Substitutions in a minibinder against methylmalonyl-CoA epimerase

A lone methionine sat beside a leucine and a phenylalanine on one side of a broad, largely hydrophobic site. The site belonged to methylmalonyl-CoA epimerase from a candidate division Zixibacteria bacterium, the target of a 65-residue, three-helix minibinder. Every structure and every change in binding came from calculation, not experiment.

Target sequence: MEKTIFVPLGTAPGGPGTYPGLRRGGQKGAIRKEGKLEVSDISHIGIAVEDLERAVGAFSDMLGYPPSLTEEVAEQKVKVAMFAAKDDPDSGHIELLAAADDTSPIKKFIEKRGPGLHHLAILVDDIEKKLSEMKAKGFRLIDETPKIGAGGRKIAFVHPASTGGVLLELQQR

Starting binder: RKSAKFYYEQFVKKGEEREVKTEEGLKEVFLELVEYAKDEGDRQGIIYVFIFYFIFLIELRNLNQ

The binder's third helix supplied most of the starting interface. Its Ile47, Phe50, Ile51, Phe54 and Ile58 formed a stripe running from the target's Tyr65 and Ile94, past Met62 and Phe59, to Leu117. The first helix leaned on target Val39, and the second hydrogen-bonded to the backbone of target Met62. Each mutant was built on the running best and compared with it.

Phe52Tyr, in the third helix, left predicted affinity about the same and was not kept. The phenylalanine had touched target Val39 and Ile42, whereas the tyrosine held only Ile42, and its hydroxyl found no hydrogen-bonding partner on the target.

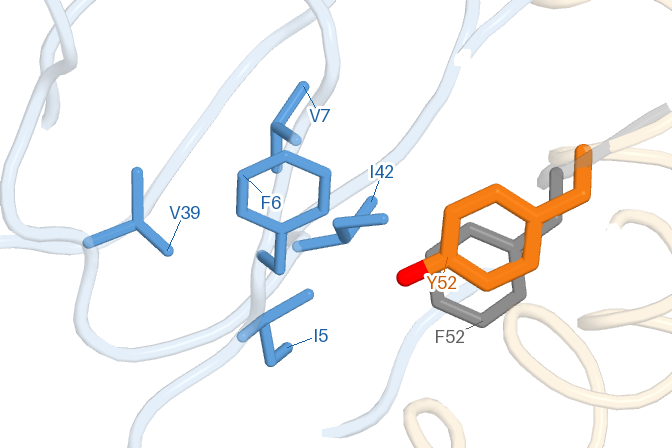
Phe52Tyr, with the old side chain in gray, the new one in orange, and target residues including Val39 and Ile42 in blue. Here and below, any dashes link polar atoms that lie close in one sampled model; the text counts only contacts that most of the models share.

Glu9Ile, Ile46Leu, Phe54Met and Glu59Phe together were disfavored by the calculation. Met54 still reached target Ile45 and Leu117 but lost the ring's contacts with target Ile47 and Phe59. A slender chain may have filled that patch less well, although its effect was not isolated.

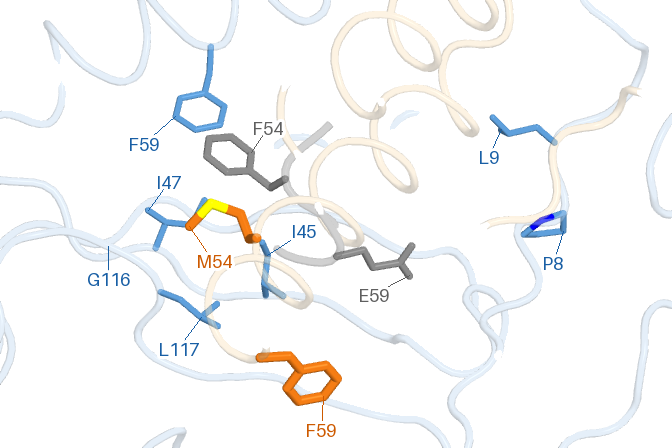
Phe54Met and Glu59Phe, with target Pro8, Ile45, Ile47, Phe59 and Leu117.

With Phe50Arg, predicted affinity decreased sharply. The ring had nestled among target Phe59, Met62, Leu63 and Ile94, and the mutant could not be placed reliably. Burying a charge among such nonpolar neighbors was probably too costly.

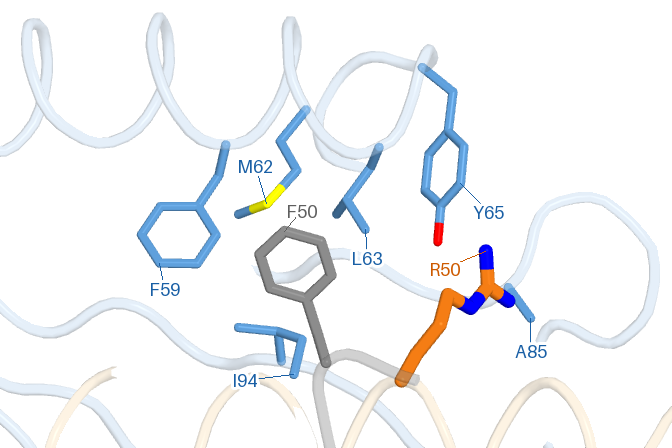
Phe50Arg, with target Phe59, Met62, Leu63 and Ile94.

Phe50Trp was expected to hurt, though less severely. Tryptophan met the same target residues, but the binder shifted and its Arg43 lost a backbone hydrogen bond to target Tyr65. The larger ring may have crowded the pocket.

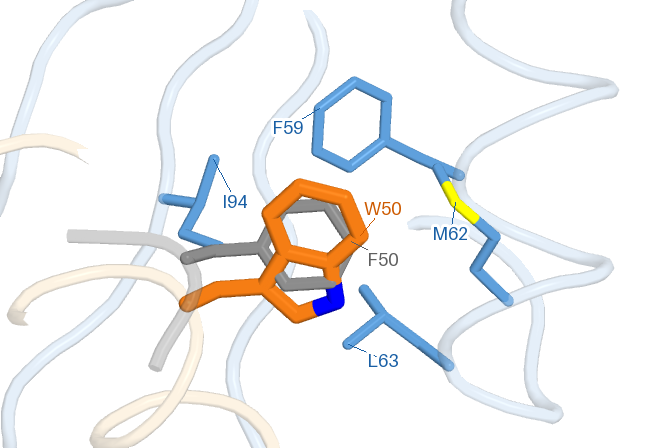
Phe50Trp, with target Phe59, Met62, Leu63 and Ile94.

Ile58Ala, late in the third helix, greatly increased predicted affinity and became the running best. Alanine kept target Leu117 and gave up Val166, while the binder moved to bring its Leu26, Ile55 and Glu59 against target Tyr19, Phe6 and Leu9, respectively. Isoleucine, which branches close to the backbone, may have kept the helix from settling.

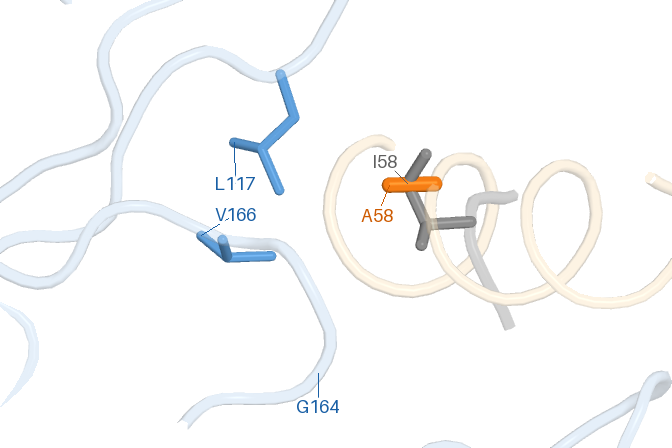
Ile58Ala, with target Leu117, Gly164 and Val166.

The mutant combining Tyr48His, Phe50Tyr, Phe52Ala and Leu63Gly was strongly disfavored by the calculation and gave no dependable bound structure. A hydroxyl in the nonpolar pocket around position 50 was one possible cause. Others were removing the binder's Phe52 from target Val39 and Ile42, and its Leu63 from target Thr11.

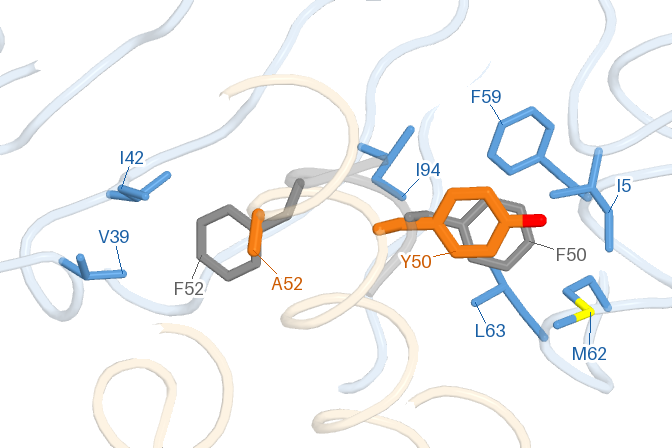
Phe50Tyr and Phe52Ala, with target Val39, Ile42, Phe59 and Met62.

Tyr8Phe, Phe50Leu and Ala58His were jointly expected to help, and all three were carried forward. In the first helix, Phe8 added target Ile5 and Phe6 to the tyrosine's partners, Val7 and Val39. Leu50 preserved the old ring's contacts, and His58 reached target Val166 as well as Leu117. Credit could not be divided, but position 58 apparently did not have to be small, nor position 50 aromatic.

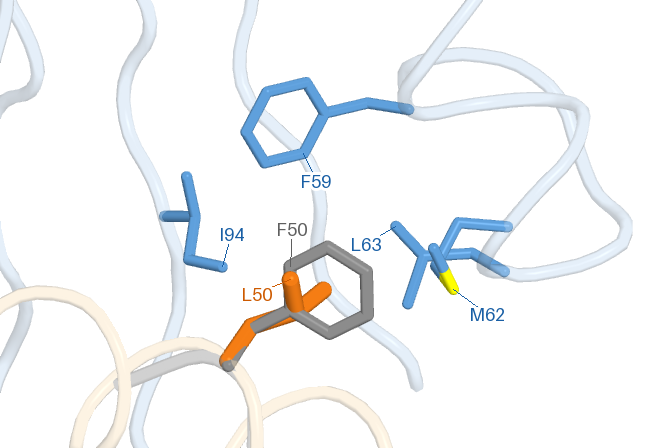
Phe50Leu, with target Phe59, Met62, Leu63 and Ile94.

Glu19Lys, Ile46Val, Glu59Leu and Asn62Lys increased predicted affinity, giving a new running best. Where Glu59 had grazed target Pro20 and Gly21, Leu59 lay against target Ile5, joined by the binder's Phe56. Lys62 touched target Gly164 without the asparagine's hydrogen bond, Val46 stayed on target Leu63, and Lys19 had no lasting partner. The new hydrophobic cluster plausibly contributed.

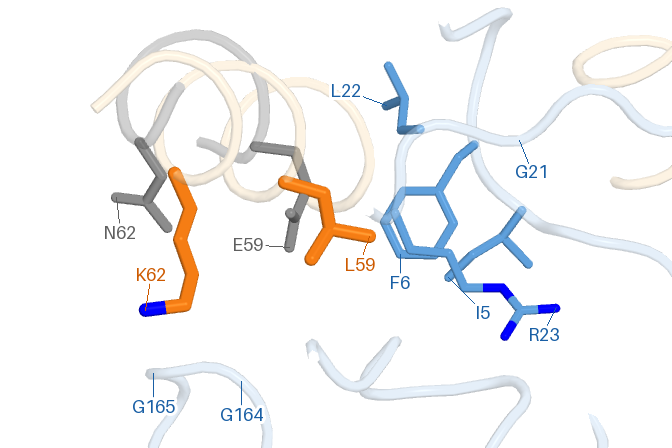
Glu59Leu and Asn62Lys, with target Ile5, Gly21 and Gly164.

Ala4Val, Glu17Gln, Val20Ala and Phe52Leu decreased predicted affinity. Val4 added target Ser40 to Val39, but Leu52 lost the ring's hold on target Val39, and the binder's Leu59 left target Ile5. Positions 17 and 20 remained out of steady contact. The lost hydrophobic packing may have outweighed the gains.

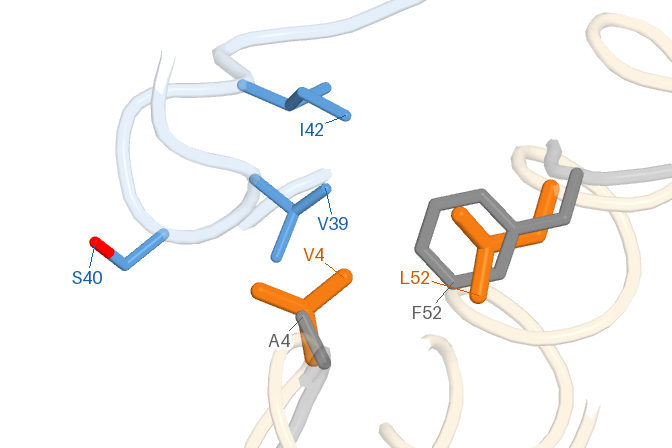
Ala4Val and Phe52Leu, with target Val39, Ser40 and Ile42.

Val20Phe, Arg43Met and Phe54Tyr were expected to hurt badly, and no trustworthy complex emerged. The binder's Arg43 had rested on target Tyr65, and its Phe54 on target Ile45, Ile47 and Phe59. Those three nonpolar side chains offered a hydroxyl nothing to bond with, making Tyr54 a reasonable but unproven suspect.

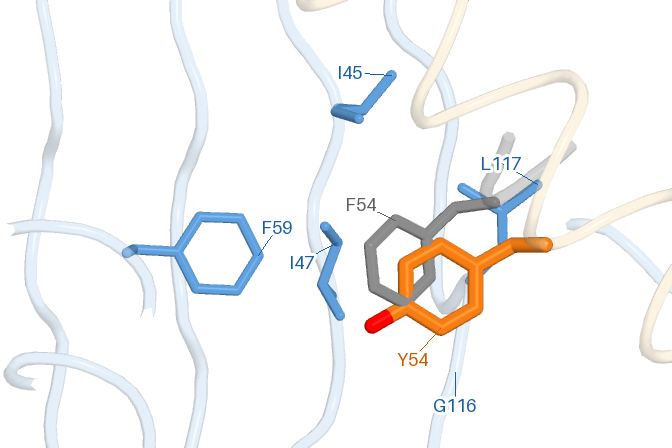
Phe54Tyr, with target Ile45, Ile47 and Phe59.

Ile47Pro, within the third helix, brought a large decrease in predicted affinity. Isoleucine had contacted target Leu63, Phe83, His93 and Ile94, and proline retained only Leu63. The binder's nearby Arg43 and Gln44 also lost packing, consistent with proline both vacating a pocket and disturbing the helix.

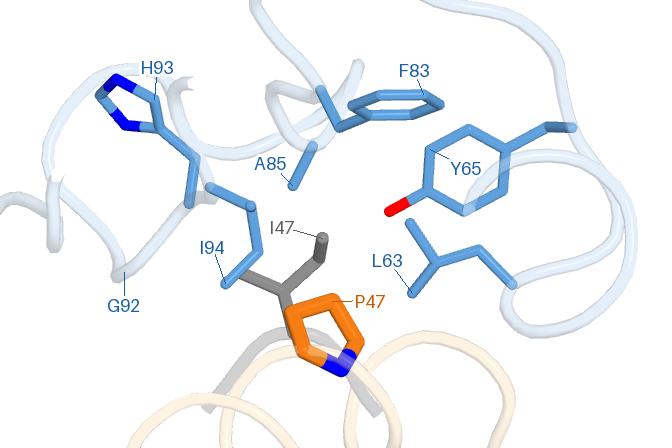
Ile47Pro, with target Leu63, Phe83, His93 and Ile94.

Glu9Tyr, Leu31Ile and Val46Ala, one in each helix, made no appreciable difference to predicted affinity and were dropped. Tyr9 found target Leu9 where glutamate had no regular partner, while Ala46 loosened from target Leu63 and Ile31 lost a faint contact with target Met62. Gains and losses may have canceled.

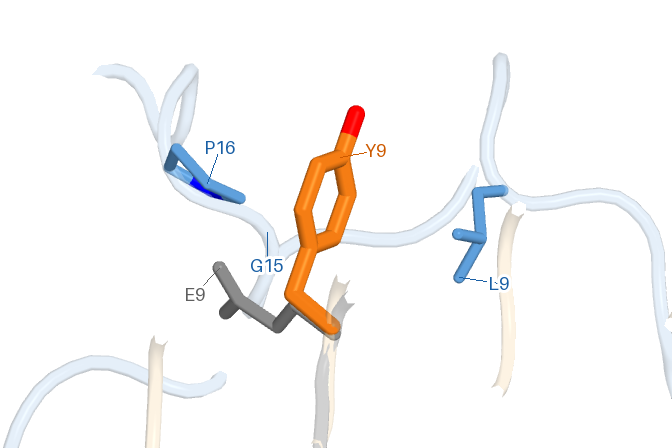
Glu9Tyr, with the old binder overlaid on the new pose near target Leu9.

Ala4Ser, Val20Gly, Lys21Leu and Leu59Met were disfavored by the calculation. Ser4 and Leu21 gained hydrogen bonds to the target backbone at Val39 and Gly17, respectively. However, Met59 traded target Ile5 for Val7 and Leu9, and the binder's Phe56 left Ile5 too. The new bonds perhaps did not repay the loss of that cluster.

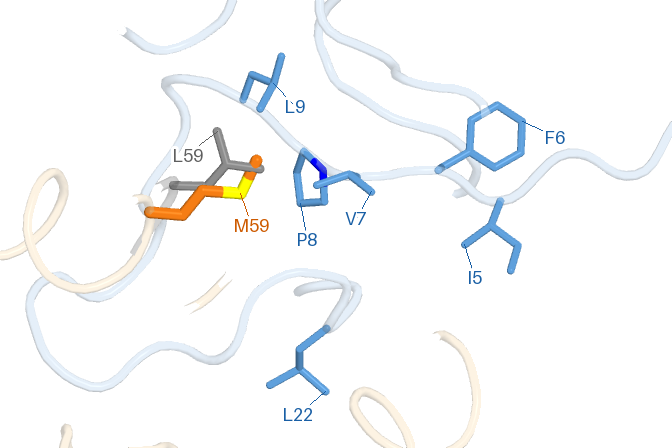
Leu59Met, with target Ile5, Val7 and Leu9.

After Glu16Lys, in the first helix, predicted affinity was essentially unchanged, and the running best stood. Glutamate had skimmed target Thr4 and Phe6, and lysine lay along Phe6. Neither formed a salt bridge to the target, which may explain why reversing the charge mattered so little.

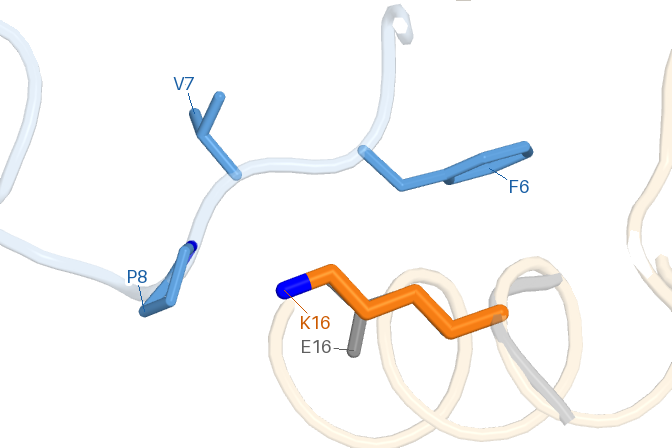
Glu16Lys, with the old binder overlaid on the new pose near target Phe6.

Lys5Tyr, Val20Trp and Ile55Leu decreased predicted affinity steeply. Tyr5 and Leu55 firmed up slight contacts with target Val39 and Leu120, respectively, while Trp20 found no steady partner. Yet the binder shifted, pulling its Ile51 off target Gly92 and its Phe56 and Leu59 off target Ile5. Closer local packing seemed to cost the wider fit.

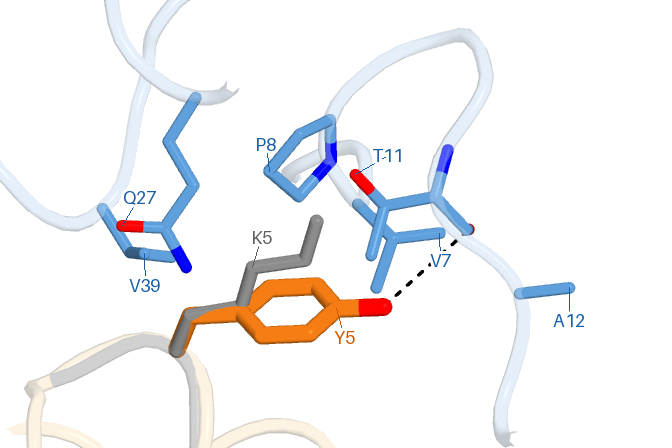
Lys5Tyr, with the old binder overlaid on the new pose near target Val39.

Ile47Asn was heavily disfavored by the calculation. Asparagine hydrogen-bonded to target Tyr65 and the backbone of target Gly92, but of the isoleucine's partners it kept only Ile94. The binder's Gln44 also lost its own bond to Gly92. As with proline, the likely problem was a hydrophobic pocket left poorly filled.

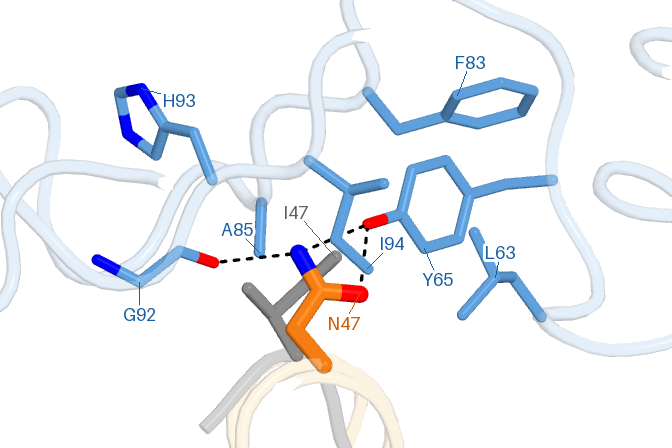
Ile47Asn, with target Tyr65, Phe83, Gly92 and Ile94.

Together, Ala4Asn, Glu16Asp and Lys38Glu were expected to hurt a great deal. Asn4 bonded to the backbone of target Val39 and Ser40, and Asp16 lost its light contacts. In the second helix, Glu38 exchanged the lysine's bond to the target Met62 backbone for a salt bridge with target Lys3. These polar pairings may have drawn the binder out of position, since its Phe56 and Leu59 again left target Ile5.

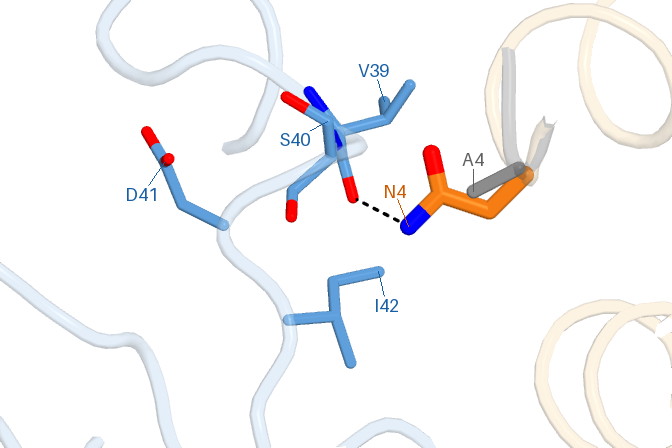
Ala4Asn, with the old binder overlaid on the new pose near target Val39 and Ser40.

With Lys21Glu, Tyr48Val and Leu63Gln, predicted affinity decreased greatly. Val48 lost a marginal contact with target Gly92, Gln63 brushed target Arg23, and position 21 stayed unengaged, none of which explained so large an effect. Indirect losses may have mattered, as the binder's His58 parted from target Gly165 and the cluster on target Ile5 came apart.

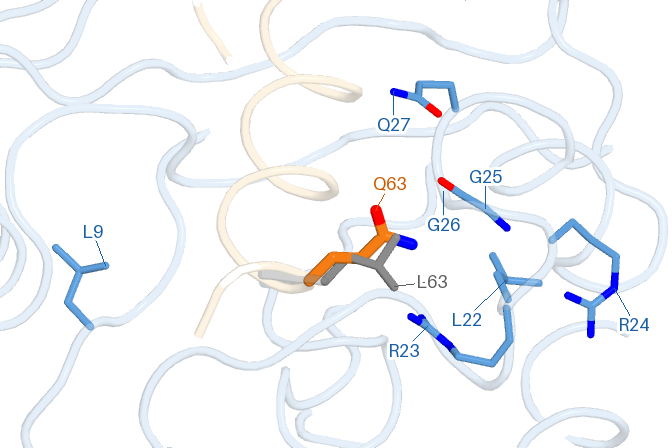
Leu63Gln, with target Leu22, Arg23 and Arg24.

Lys5Arg, Leu60Val and Leu63Met were neither favored nor disfavored by the calculation, and were not adopted. Arg5 sat more firmly on target Val39 than lysine had. Met63 and, faintly, Val60 reached target Ile5, which neither leucine had done. These peripheral contacts apparently added little.

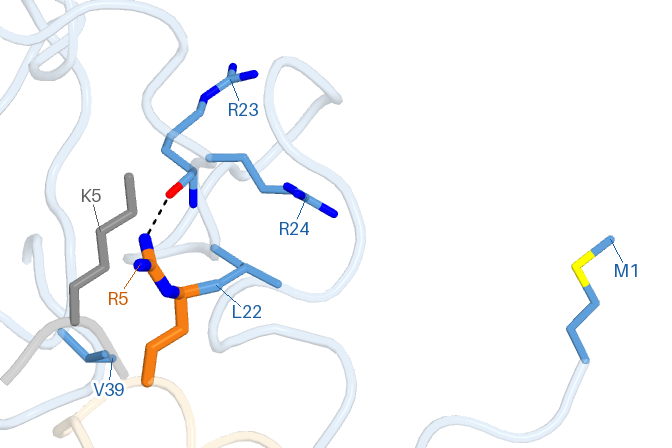
Lys5Arg, with target Arg23 and Val39.

The best design overall was therefore the mutant that added Glu19Lys, Ile46Val, Glu59Leu and Asn62Lys to the inherited Phe8, Leu50 and His58. Its predicted affinity was far above that of the starting binder, and its interface was modelled with confidence.

Final binder: RKSAKFYFEQFVKKGEERKVKTEEGLKEVFLELVEYAKDEGDRQGVIYVLIFYFIFLHLLRKLNQ

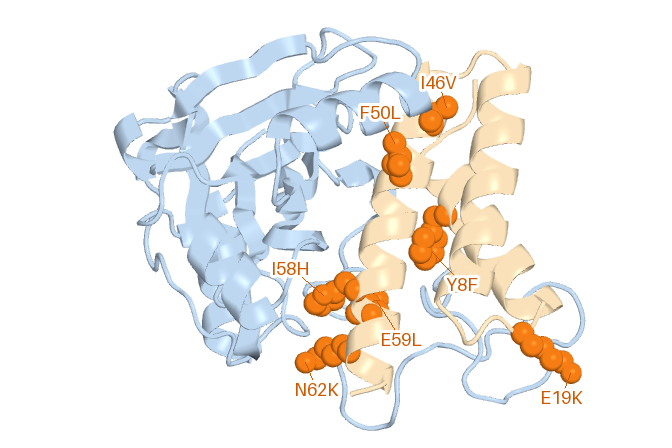
The final complex, with the target in pale blue, the binder in pale orange, and side chains that differ from the start as orange spheres.

Against this target, the predictions favored a hydrophobic face on the binder's third helix. That meant isoleucine at 47 against target Leu63, Phe83 and Ile94, leucine or phenylalanine at 50 beside target Phe59, and phenylalanine at 54 over target Ile45 and Ile47. The binder's Ile51 completed the face but was never varied. Position 58 did better with alanine than isoleucine, and histidine there belonged to a further improvement, ultimately bonding to the backbone of target Gly164. Around this core, the favored design held its Phe56 and Leu59 on target Ile5, its Ala4, Phe8 and Phe52 on target Val39, and its Lys38 on the backbone of target Met62.

The predictions disfavored arginine or extra bulk at 50, proline or a polar side chain at 47, and combinations that put tyrosine at 50 or 54. They also went against mutants that gained hydrogen bonds or packing at the rim while pulling the binder away from target Ile5.